Designing a Minibinder Against a Bacterial Knr4/Smi1-like Protein

A binder must trade the water on its target's surface for something better. On this bacterial Knr4/Smi1-like domain-containing protein, the site mixes hydrophobic side chains, which favor burial, with glutamates and other polar groups, which are costly to bury without a partner. All structures and binding effects described here are computed, and none is measured.

Target sequence: MDLEGNSNMDKNSIVNLLVGLQIATVEEIQGCNENEIKELEKEIGHSFPTMYRTFLLEVGHCAGLLFQGTDIFFGSLKRLTEEANELLEENQESFKLPEDAFVFSMHQGYEFNYFRFSEGENPPVYQYIEGEGDPKIAWDSFSRFLSDGINITSEFIKG

Starting binder, 87 residues: MRRPRAFKGYSLTFTFDGKTLTLHYEMWEKLRRGEATREDLEEIEAFFEELRENRGISAAKSEEDRDFLFEMYYLYARNKAKLEELQ

Here is the predicted structure of the unmutated complex.
């Protein structure tokens, strides 16, 4: 399953993939509307990368089993950067988030992911994991991050 | 405030034809800290193989049980990838 291979994305391509893999039913998926996204962009002072905006539009509120156990959906987003800073401080890390970072996921209070607004429309994803030092690029693009999340969920469902 | 670390004290048990499969939060702690041994990972792998041969993830009837089950699979996959990288 490779979202990067679909550069001329069909409308609802993420939704269709999740339904086809039985990760979610149509009723378990809800995207954000344009106004919600624009208001968040205004509040943070940046426009979202295209690939992340597509994620929000298609599945930004909920997506069945996708990313279960991870704060990644719209209702959490405003607090995640503060939560990431609190985690870094709690762990006495010398690392500081770049000023153009957007923390978009927090998994179980020990792992967060971010991208930088300056790094394009399908930006690399950095990952911090408690106890493993400074954040590192874990995926070369947001679409790779998303594809990995979908694949591990699909494998989990089979197992 | 930041989400507290989940699963302390959690335990998940399934029984299939009298055989009992259990995951404990102590293993969760080992996996989360990157302290799981190869033997630990083999135990988790066997757990999921046995689960799949029976009812799969549908054996977990509550959201909390499914969350723990997914978390253990997620951490297992991450730890397995790290161990293979060191080979």
């Amino acid at each position: 399953m490779d979202l990067e291979g679909n550069s001329n994305m069909d409308k609802n391509s993420i939704v269709n993939l999740l339904v086809g893999l039985q990760i979610a039913t149509v009723e378990e998926i809800q995207g954000c509307n344009e106004n919600e996204i624009k208001e968040l962009e205004k509040e943070i002072g940046h426009s979202f990368p295209t690939m992340y905006r597509t994620f929000l539009l298609e599945v930004g509120h909920c997506a069945g089993l996708l990313f279960q156990g991870t704060d990644i959906f719209f209702g959490s987003l405003k607090r995640l950067t503060e939560e990431a800073n609190e985690l870094l401080e709690e762990n006495q890390e010398s690392f500081k988030l770049p000023e153009d970072a957007f923390v978009f996921s927090m998994h179980q209070g020990y792992e967060f992911n971010y991208f930088r607004f300056s790094e394009g429309e399908n930006p690399p994803v950095y990952q911090y994991i408690e106890g493993e030092g400074d954040p590192k690029i874990a995926w070369d693009s947001f679409s790779r991050f998303l594809s990995d999340g979908i694949n591990i969920t699909s494998e989990f469902i089979k197992g | 405030m930041r989400r507290p670390r989940a699963f302390k004290g959690y335990s998940l048990t399934f029984t299939f034809d009298g055989k009992t499969l259990t995951l404990h939060y102590e293993m969760w702690e080992k996996l989360r800290r990157g302290e799981a041994t190869r033997e630990d990972l083999e135990e988790i792998e066997a757990f999921f193989e046995e689960l799949r041969e029976n009812r799969g993830i549908s054996a977990a009837k509550s959201e909390e049980d499914r969350d723990f089950l997914f978390e253990m699979y997620y951490l297992y996959a991450r730890n397995k990838a790290k161990l293979e990288e060191l080979q």

The binder meets the site mainly through helix 3 and its N-terminal loop. Mutations are always in the binder, and each trial starts from the best design so far.

Trial 1. Arg3 to Phe and Phe70 to Leu. Arg3, in the N-terminal loop, grazes target Glu83, Gln108 and Gly109, while Phe70, in helix 3, packs against target Gln68 and Phe156. Predicted affinity decreases. Phe3 settles against target Gln108, which binder Phe7 leaves, and Leu70 keeps the old partners. Leucine may cover them less fully than a ring does.

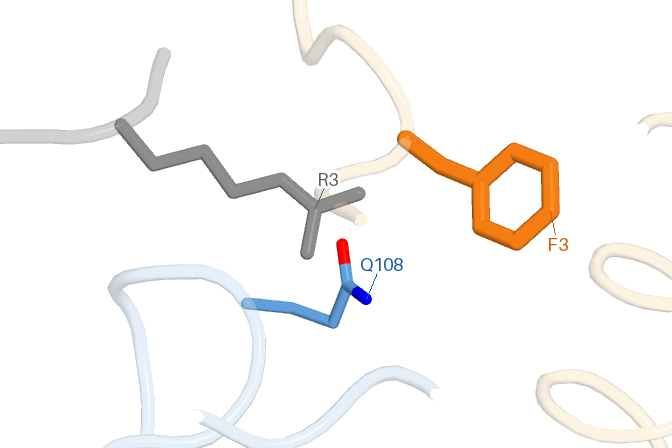
Arg3 to Phe near target Gln108, with the old binder superimposed on the new pose; in close-ups, old side chains are gray, new ones orange and target residues blue. Dashes in these pictures mark polar contacts in a single prediction; the discussion ignores those that don't recur across predictions.

Trial 2. Arg52 to Ser and Phe70 to Leu. Arg52, in helix 2, lies against target Lys158 and Gly159, and Phe70 against Gln68 and Phe156. Predicted binding is weaker. Ser52 reaches only Gly159, and binder Ile57 loses target Ile157. Leu70 again keeps its partners, but its recurrence makes it a suspect.

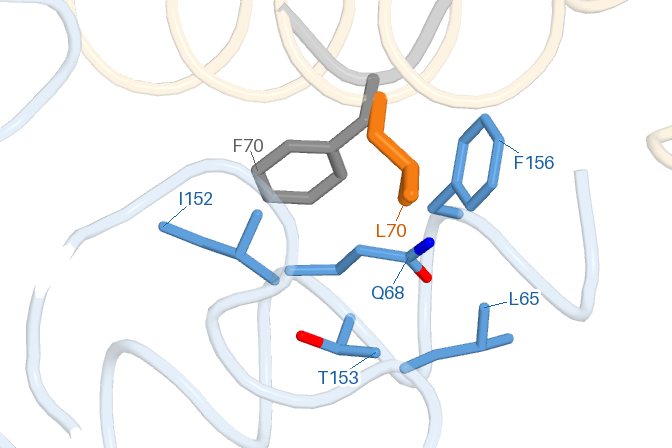
Phe70 to Leu among target Leu65, Gln68, Ile152, Thr153 and Phe156.

Trial 3. Phe70 to Leu and Glu71 to Ala. Next to Phe70 and its Gln68 and Phe156 contacts, Glu71 hydrogen-bonds to target His107 and Tyr110 and packs against both. The variant underperforms in silico. Ala71 scarcely reaches His107, and binder Leu69 loses target Phe156. Removing the carboxylate's hydrogen bonds probably adds to any cost of Leu70.

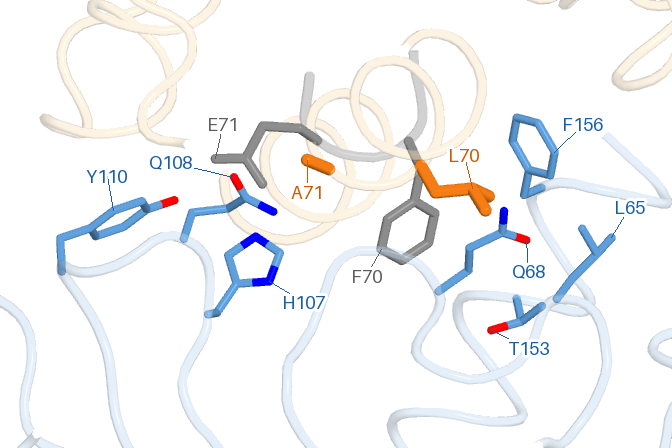
Phe70 to Leu and Glu71 to Ala, with target residues including Gln68, His107, Tyr110 and Phe156.

Trial 4. Tyr73 to Ser and Arg78 to Met, both in helix 3. Tyr73 spans target Ile152, Glu155 and Phe156, while Arg78 forms a salt bridge with Glu111 and touches Ile129. The result is a predicted loss. Ser73 retains only Phe156, and uncharged Met78 merely brushes target Gln127. Lost packing, the lost ion pair or both could be responsible.

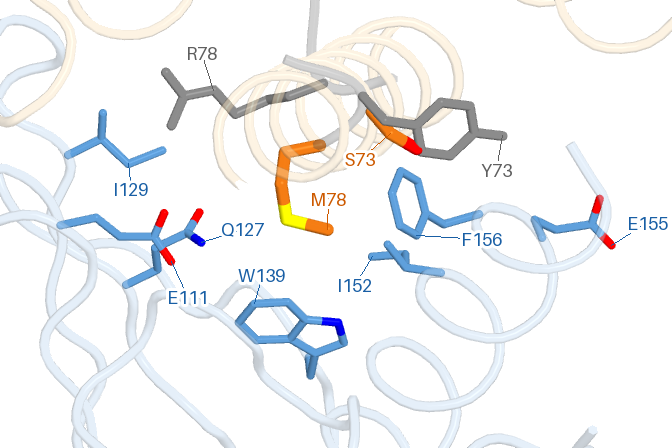
Tyr73 to Ser and Arg78 to Met, with target residues including Glu111, Gln127, Ile152 and Phe156.

Trial 5. Pro4 to Lys and Ala77 to Val. Pro4, in the loop, has only marginal contact with target Gln108, as does Ala77, in helix 3, with Ile152. Predicted affinity increases, and both mutations are carried forward. Lys4 forms a salt bridge with target Glu130, and Val77 packs against Ile152. Each suits its neighbor, a cation beside an acid and a branched hydrocarbon beside another, so either may contribute.

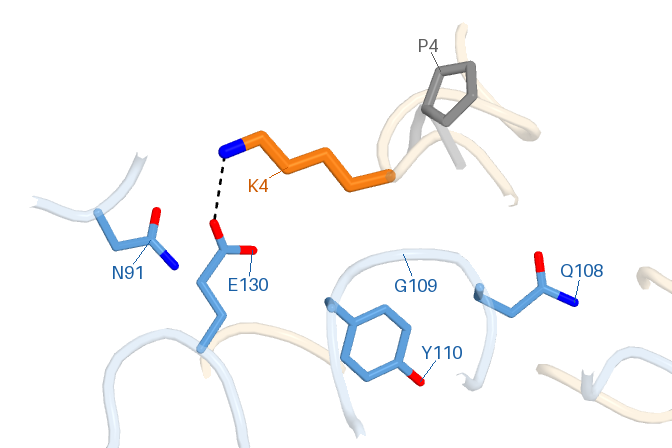
Pro4 to Lys near target Gln108, Tyr110 and Glu130, with the old binder superimposed on the new pose.

Trial 6. Lys4 to Glu and Arg52 to Leu. Lys4 pairs with target Glu130, and Arg52 now rests on Gly159. Predicted binding is much weaker. Leu52 keeps that contact, but Glu4 loses the salt bridge and only skims target Gln108. Reversing a charge near an acidic surface is the likelier cause, although both mutations remove a positive charge.

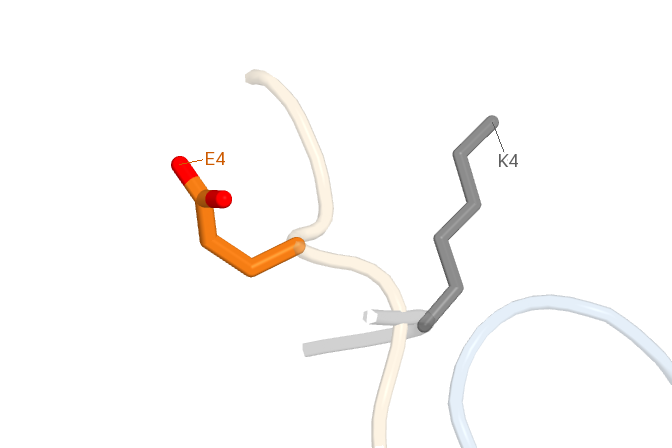
Lys4 to Glu, with the old binder superimposed on the new pose and no target residue close enough to draw.

Trial 7. Arg32 to His and Ile57 to Leu. Arg32, in helix 1, packs on target Tyr110 and pairs with Glu130, while loop residue Ile57 touches Phe156 and Ile157. Predicted binding is essentially unchanged, and neither mutation is kept. His32 retains Tyr110 and hydrogen-bonds to Glu130, and Leu57 keeps its hydrophobic partners. The replacements seem to do much the same work as the originals.

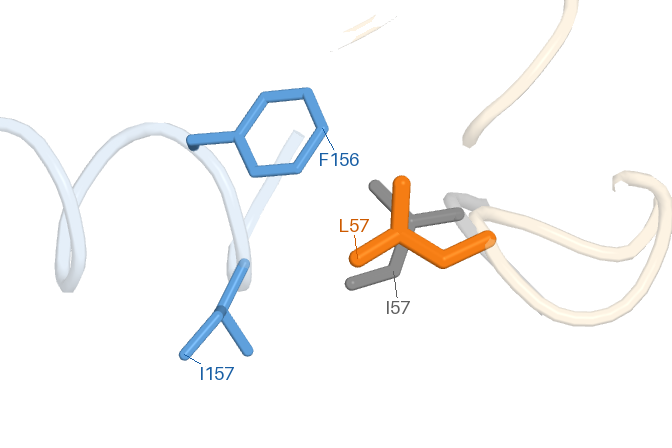
Ile57 to Leu beside target Phe156 and Ile157.

Trial 8. Arg66 to Leu and Tyr74 to Phe, both in helix 3. Arg66 hardly meets target Gln68, whereas Tyr74 packs on His107 and Ile152 and hydrogen-bonds to Glu111. Predicted binding is improved, and this becomes the best design so far. Leu66 packs against Gln68, while Phe74 keeps only Ile152. Binder Arg32 and Arg52 also gain hydrogen bonds to the target backbone, at Glu130 and at Glu155 and Phe156, respectively. These gains may outweigh the lost hydroxyl.

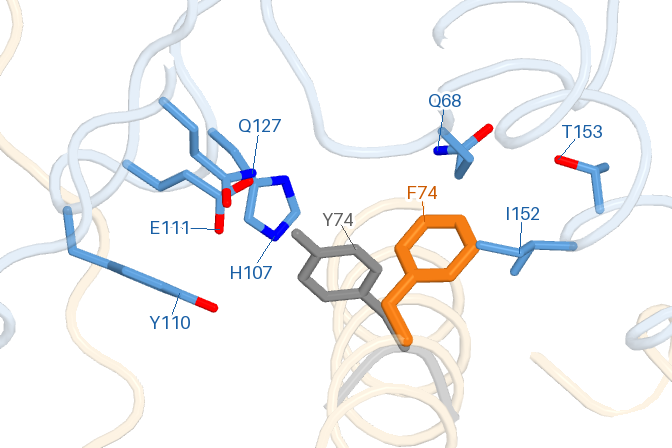
Tyr74 to Phe, with target residues including His107, Glu111 and Ile152.

Trial 9. Phe74 to Glu and Lys82 to Arg, both in helix 3. Phe74 lies against target Ile152, and Lys82 forms a salt bridge with Glu132. The variant outperforms the best design so far in silico and replaces it. Glu74 has only faint contact with target His107 and Ile152, and Arg82 preserves the salt bridge. The contacts do not explain the gain, but they suggest that position 74 needs no ring.

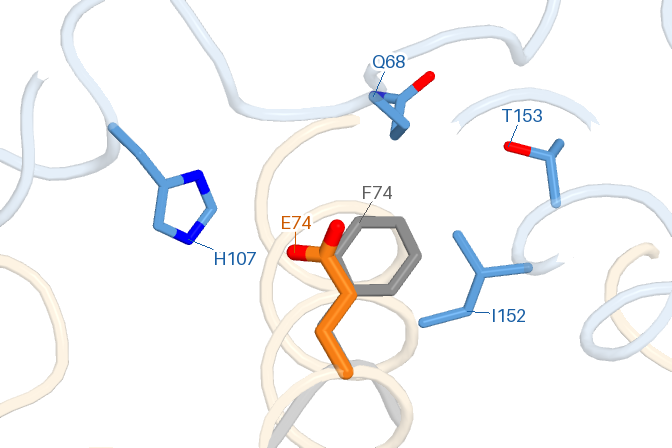
Phe74 to Glu near target Gln68, His107, Ile152 and Thr153.

Trial 10. Glu63 to Asp and Tyr73 to Glu. Glu63, in helix 3, hydrogen-bonds to target Gln68, and Tyr73 covers Ile152, Glu155 and Phe156. Predicted binding is reduced. The shorter Asp63 loses its hydrogen bond, and Glu73 keeps only Phe156. Binder Glu74 now sits close to target Glu111, and the backbone hydrogen bonds from binder Arg32 and Arg52 disappear. Poorer packing and charge repulsion are both plausible causes.

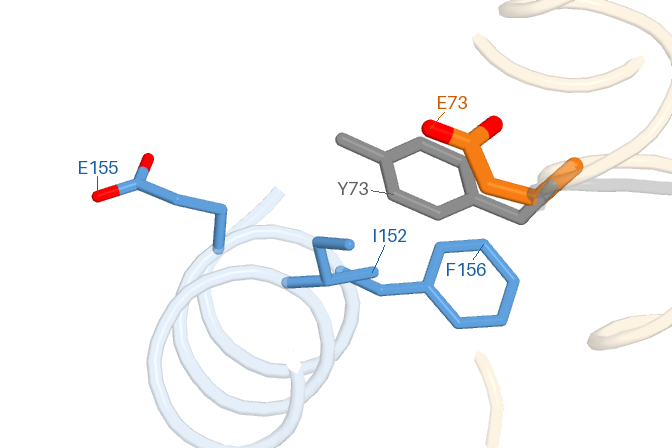
Tyr73 to Glu beside target Ile152, Glu155 and Phe156.

Trial 11. Asp67 to Glu and Tyr73 to Ser. Asp67, in helix 3, hydrogen-bonds to target Gln68 and the Gly69 backbone, while Tyr73 covers Ile152, Glu155 and Phe156. A large predicted loss follows. Glu67 touches Gln68 and Gly69 without hydrogen bonding, and Ser73 again holds only Phe156. The extra methylene probably misplaces the carboxylate, compounding the loss of the ring.

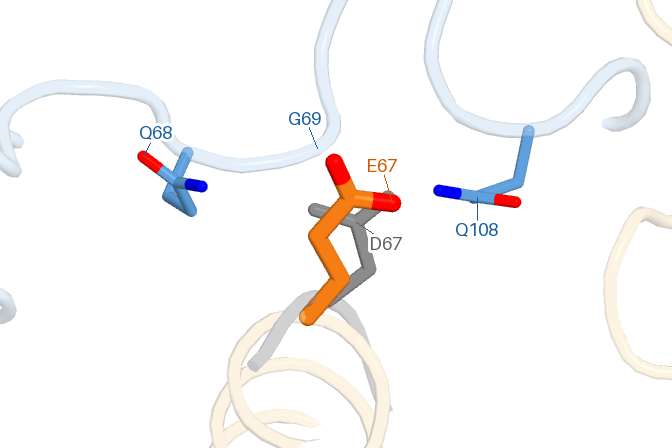
Asp67 to Glu near target Gln68, Gly69 and Gln108.

Trial 12. Arg2 to Tyr and Asp67 to Trp. Arg2, in the loop, lies along target Glu83, Leu87 and Met106 and pairs with Glu90, while Asp67 bonds to Gln68 and Gly69. Predicted affinity decreases sharply. Tyr2 retains only Glu83, and Trp67 still hydrogen-bonds to Gln68 but loses Gly69. The rings apparently cannot replace arginine's reach and charge, aspartate's compact fit, or both.

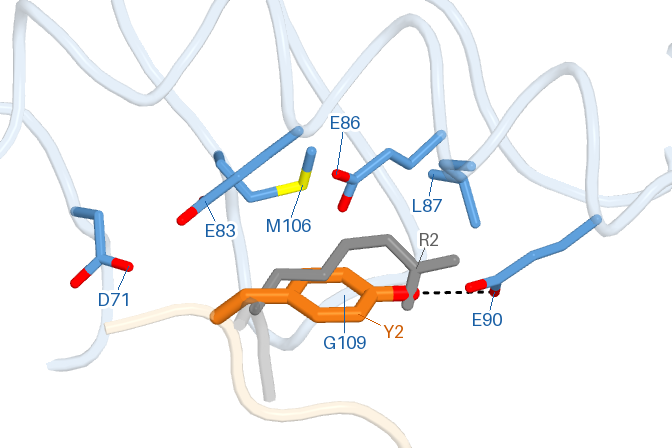
Arg2 to Tyr, with target residues including Glu83, Leu87, Glu90 and Met106.

Trial 13. Arg3 to Gln and Phe70 to Ile. Arg3 grazes target Gly69, Gln108 and Gly109, and Phe70 now packs on Thr153 as well as Gln68 and Phe156. The variant underperforms in silico. Gln3 remains peripheral, while Ile70 loses Thr153. Together with the leucine variants, this suggests a preference for the larger ring at position 70, although that position never changes alone.

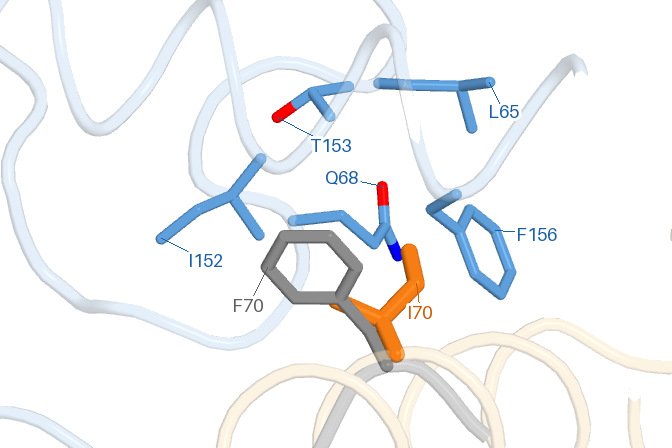
Phe70 to Ile among target Leu65, Gln68, Ile152, Thr153 and Phe156.

Trial 14. Met1 to Arg and Leu66 to Tyr. Met1 just brushes target Glu83, and Leu66 packs against Gln68 and Phe156. Predicted binding is far weaker. Yet Arg1 gains a salt bridge with target Glu86, and Tyr66 adds Leu65 to its partners. Binder Arg32 and Arg52 lose their hydrogen bonds to the target backbone, so the bulkier ring may shift the fit, but the contacts do not clearly explain so large a loss.

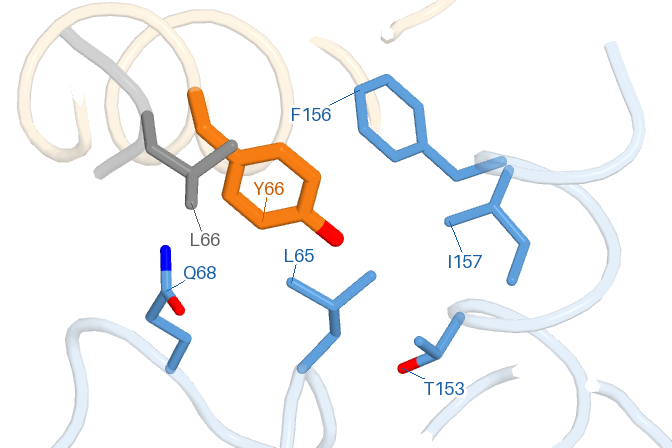
Leu66 to Tyr among target Leu65, Gln68, Thr153, Phe156 and Ile157.

Trial 15. Arg3 to Ser and Arg32 to Ile. Arg3 lightly touches target Gly69, Gln108 and Gly109, while Arg32 packs on Tyr110 and hydrogen-bonds to the Glu130 backbone. Predicted binding is about the same, and neither mutation is kept. Ile32 retains only Tyr110, but Ser3 now touches Tyr110 and gains a backbone hydrogen bond to Glu130. The rearranged loop may compensate for the lost arginine bond.

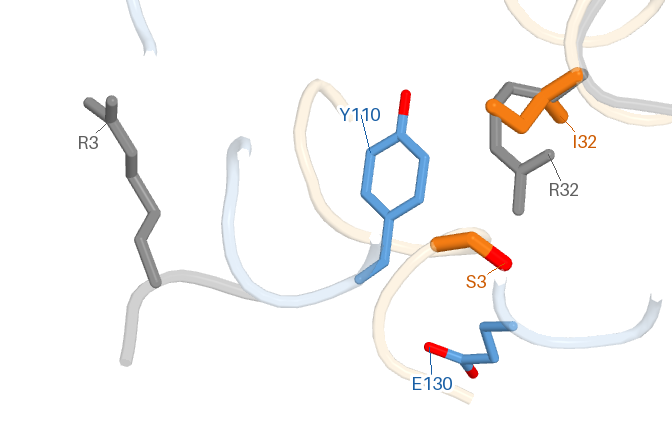
Arg3 to Ser and Arg32 to Ile near target Tyr110 and Glu130, with the old binder superimposed on the new pose.

The best design overall comes from trial 9 and carries Pro4 to Lys, Arg66 to Leu, Tyr74 to Glu, Ala77 to Val and Lys82 to Arg. Its predicted binding is far stronger than that of the starting design, and its interface is modelled with confidence.

Final binder: MRRKRAFKGYSLTFTFDGKTLTLHYEMWEKLRRGEATREDLEEIEAFFEELRENRGISAAKSEEDLDFLFEMYELYVRNKARLEELQ

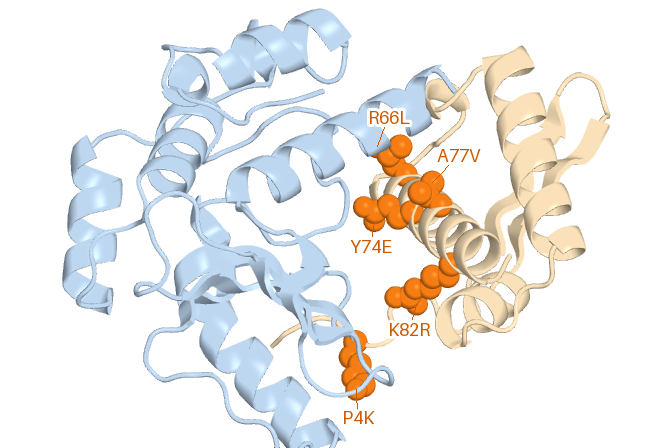
The final complex, with the target pale blue, the binder pale orange and side chains that differ from the start as orange spheres.

Because the mutations come in pairs, individual preferences remain inferences. The predictions favor a hydrophobic cluster around target Phe156, built from binder Phe48, Ile57, Leu66, Leu69, Phe70 and Tyr73, with rings at 70 and 73 and leucine rather than tyrosine at 66. Beside it, they favor well-placed carboxylates: binder Glu63 and Asp67 for target Gln68, and binder Glu71 for target His107 and Tyr110.

The target's glutamates appear to want cations. In the final model, binder Arg2 and Lys4 pair with target Glu90 (Lys4 having earlier met Glu130), while Arg78 pairs with target Glu111 and Arg82 with Glu132. Binder positions 3, 32 and 74 seem more tolerant. The predictions disfavor replacing the rings at 70 and 73 with smaller side chains, enlarging Asp67, placing an acid at position 4, and adding contacts at the expense of the existing fit.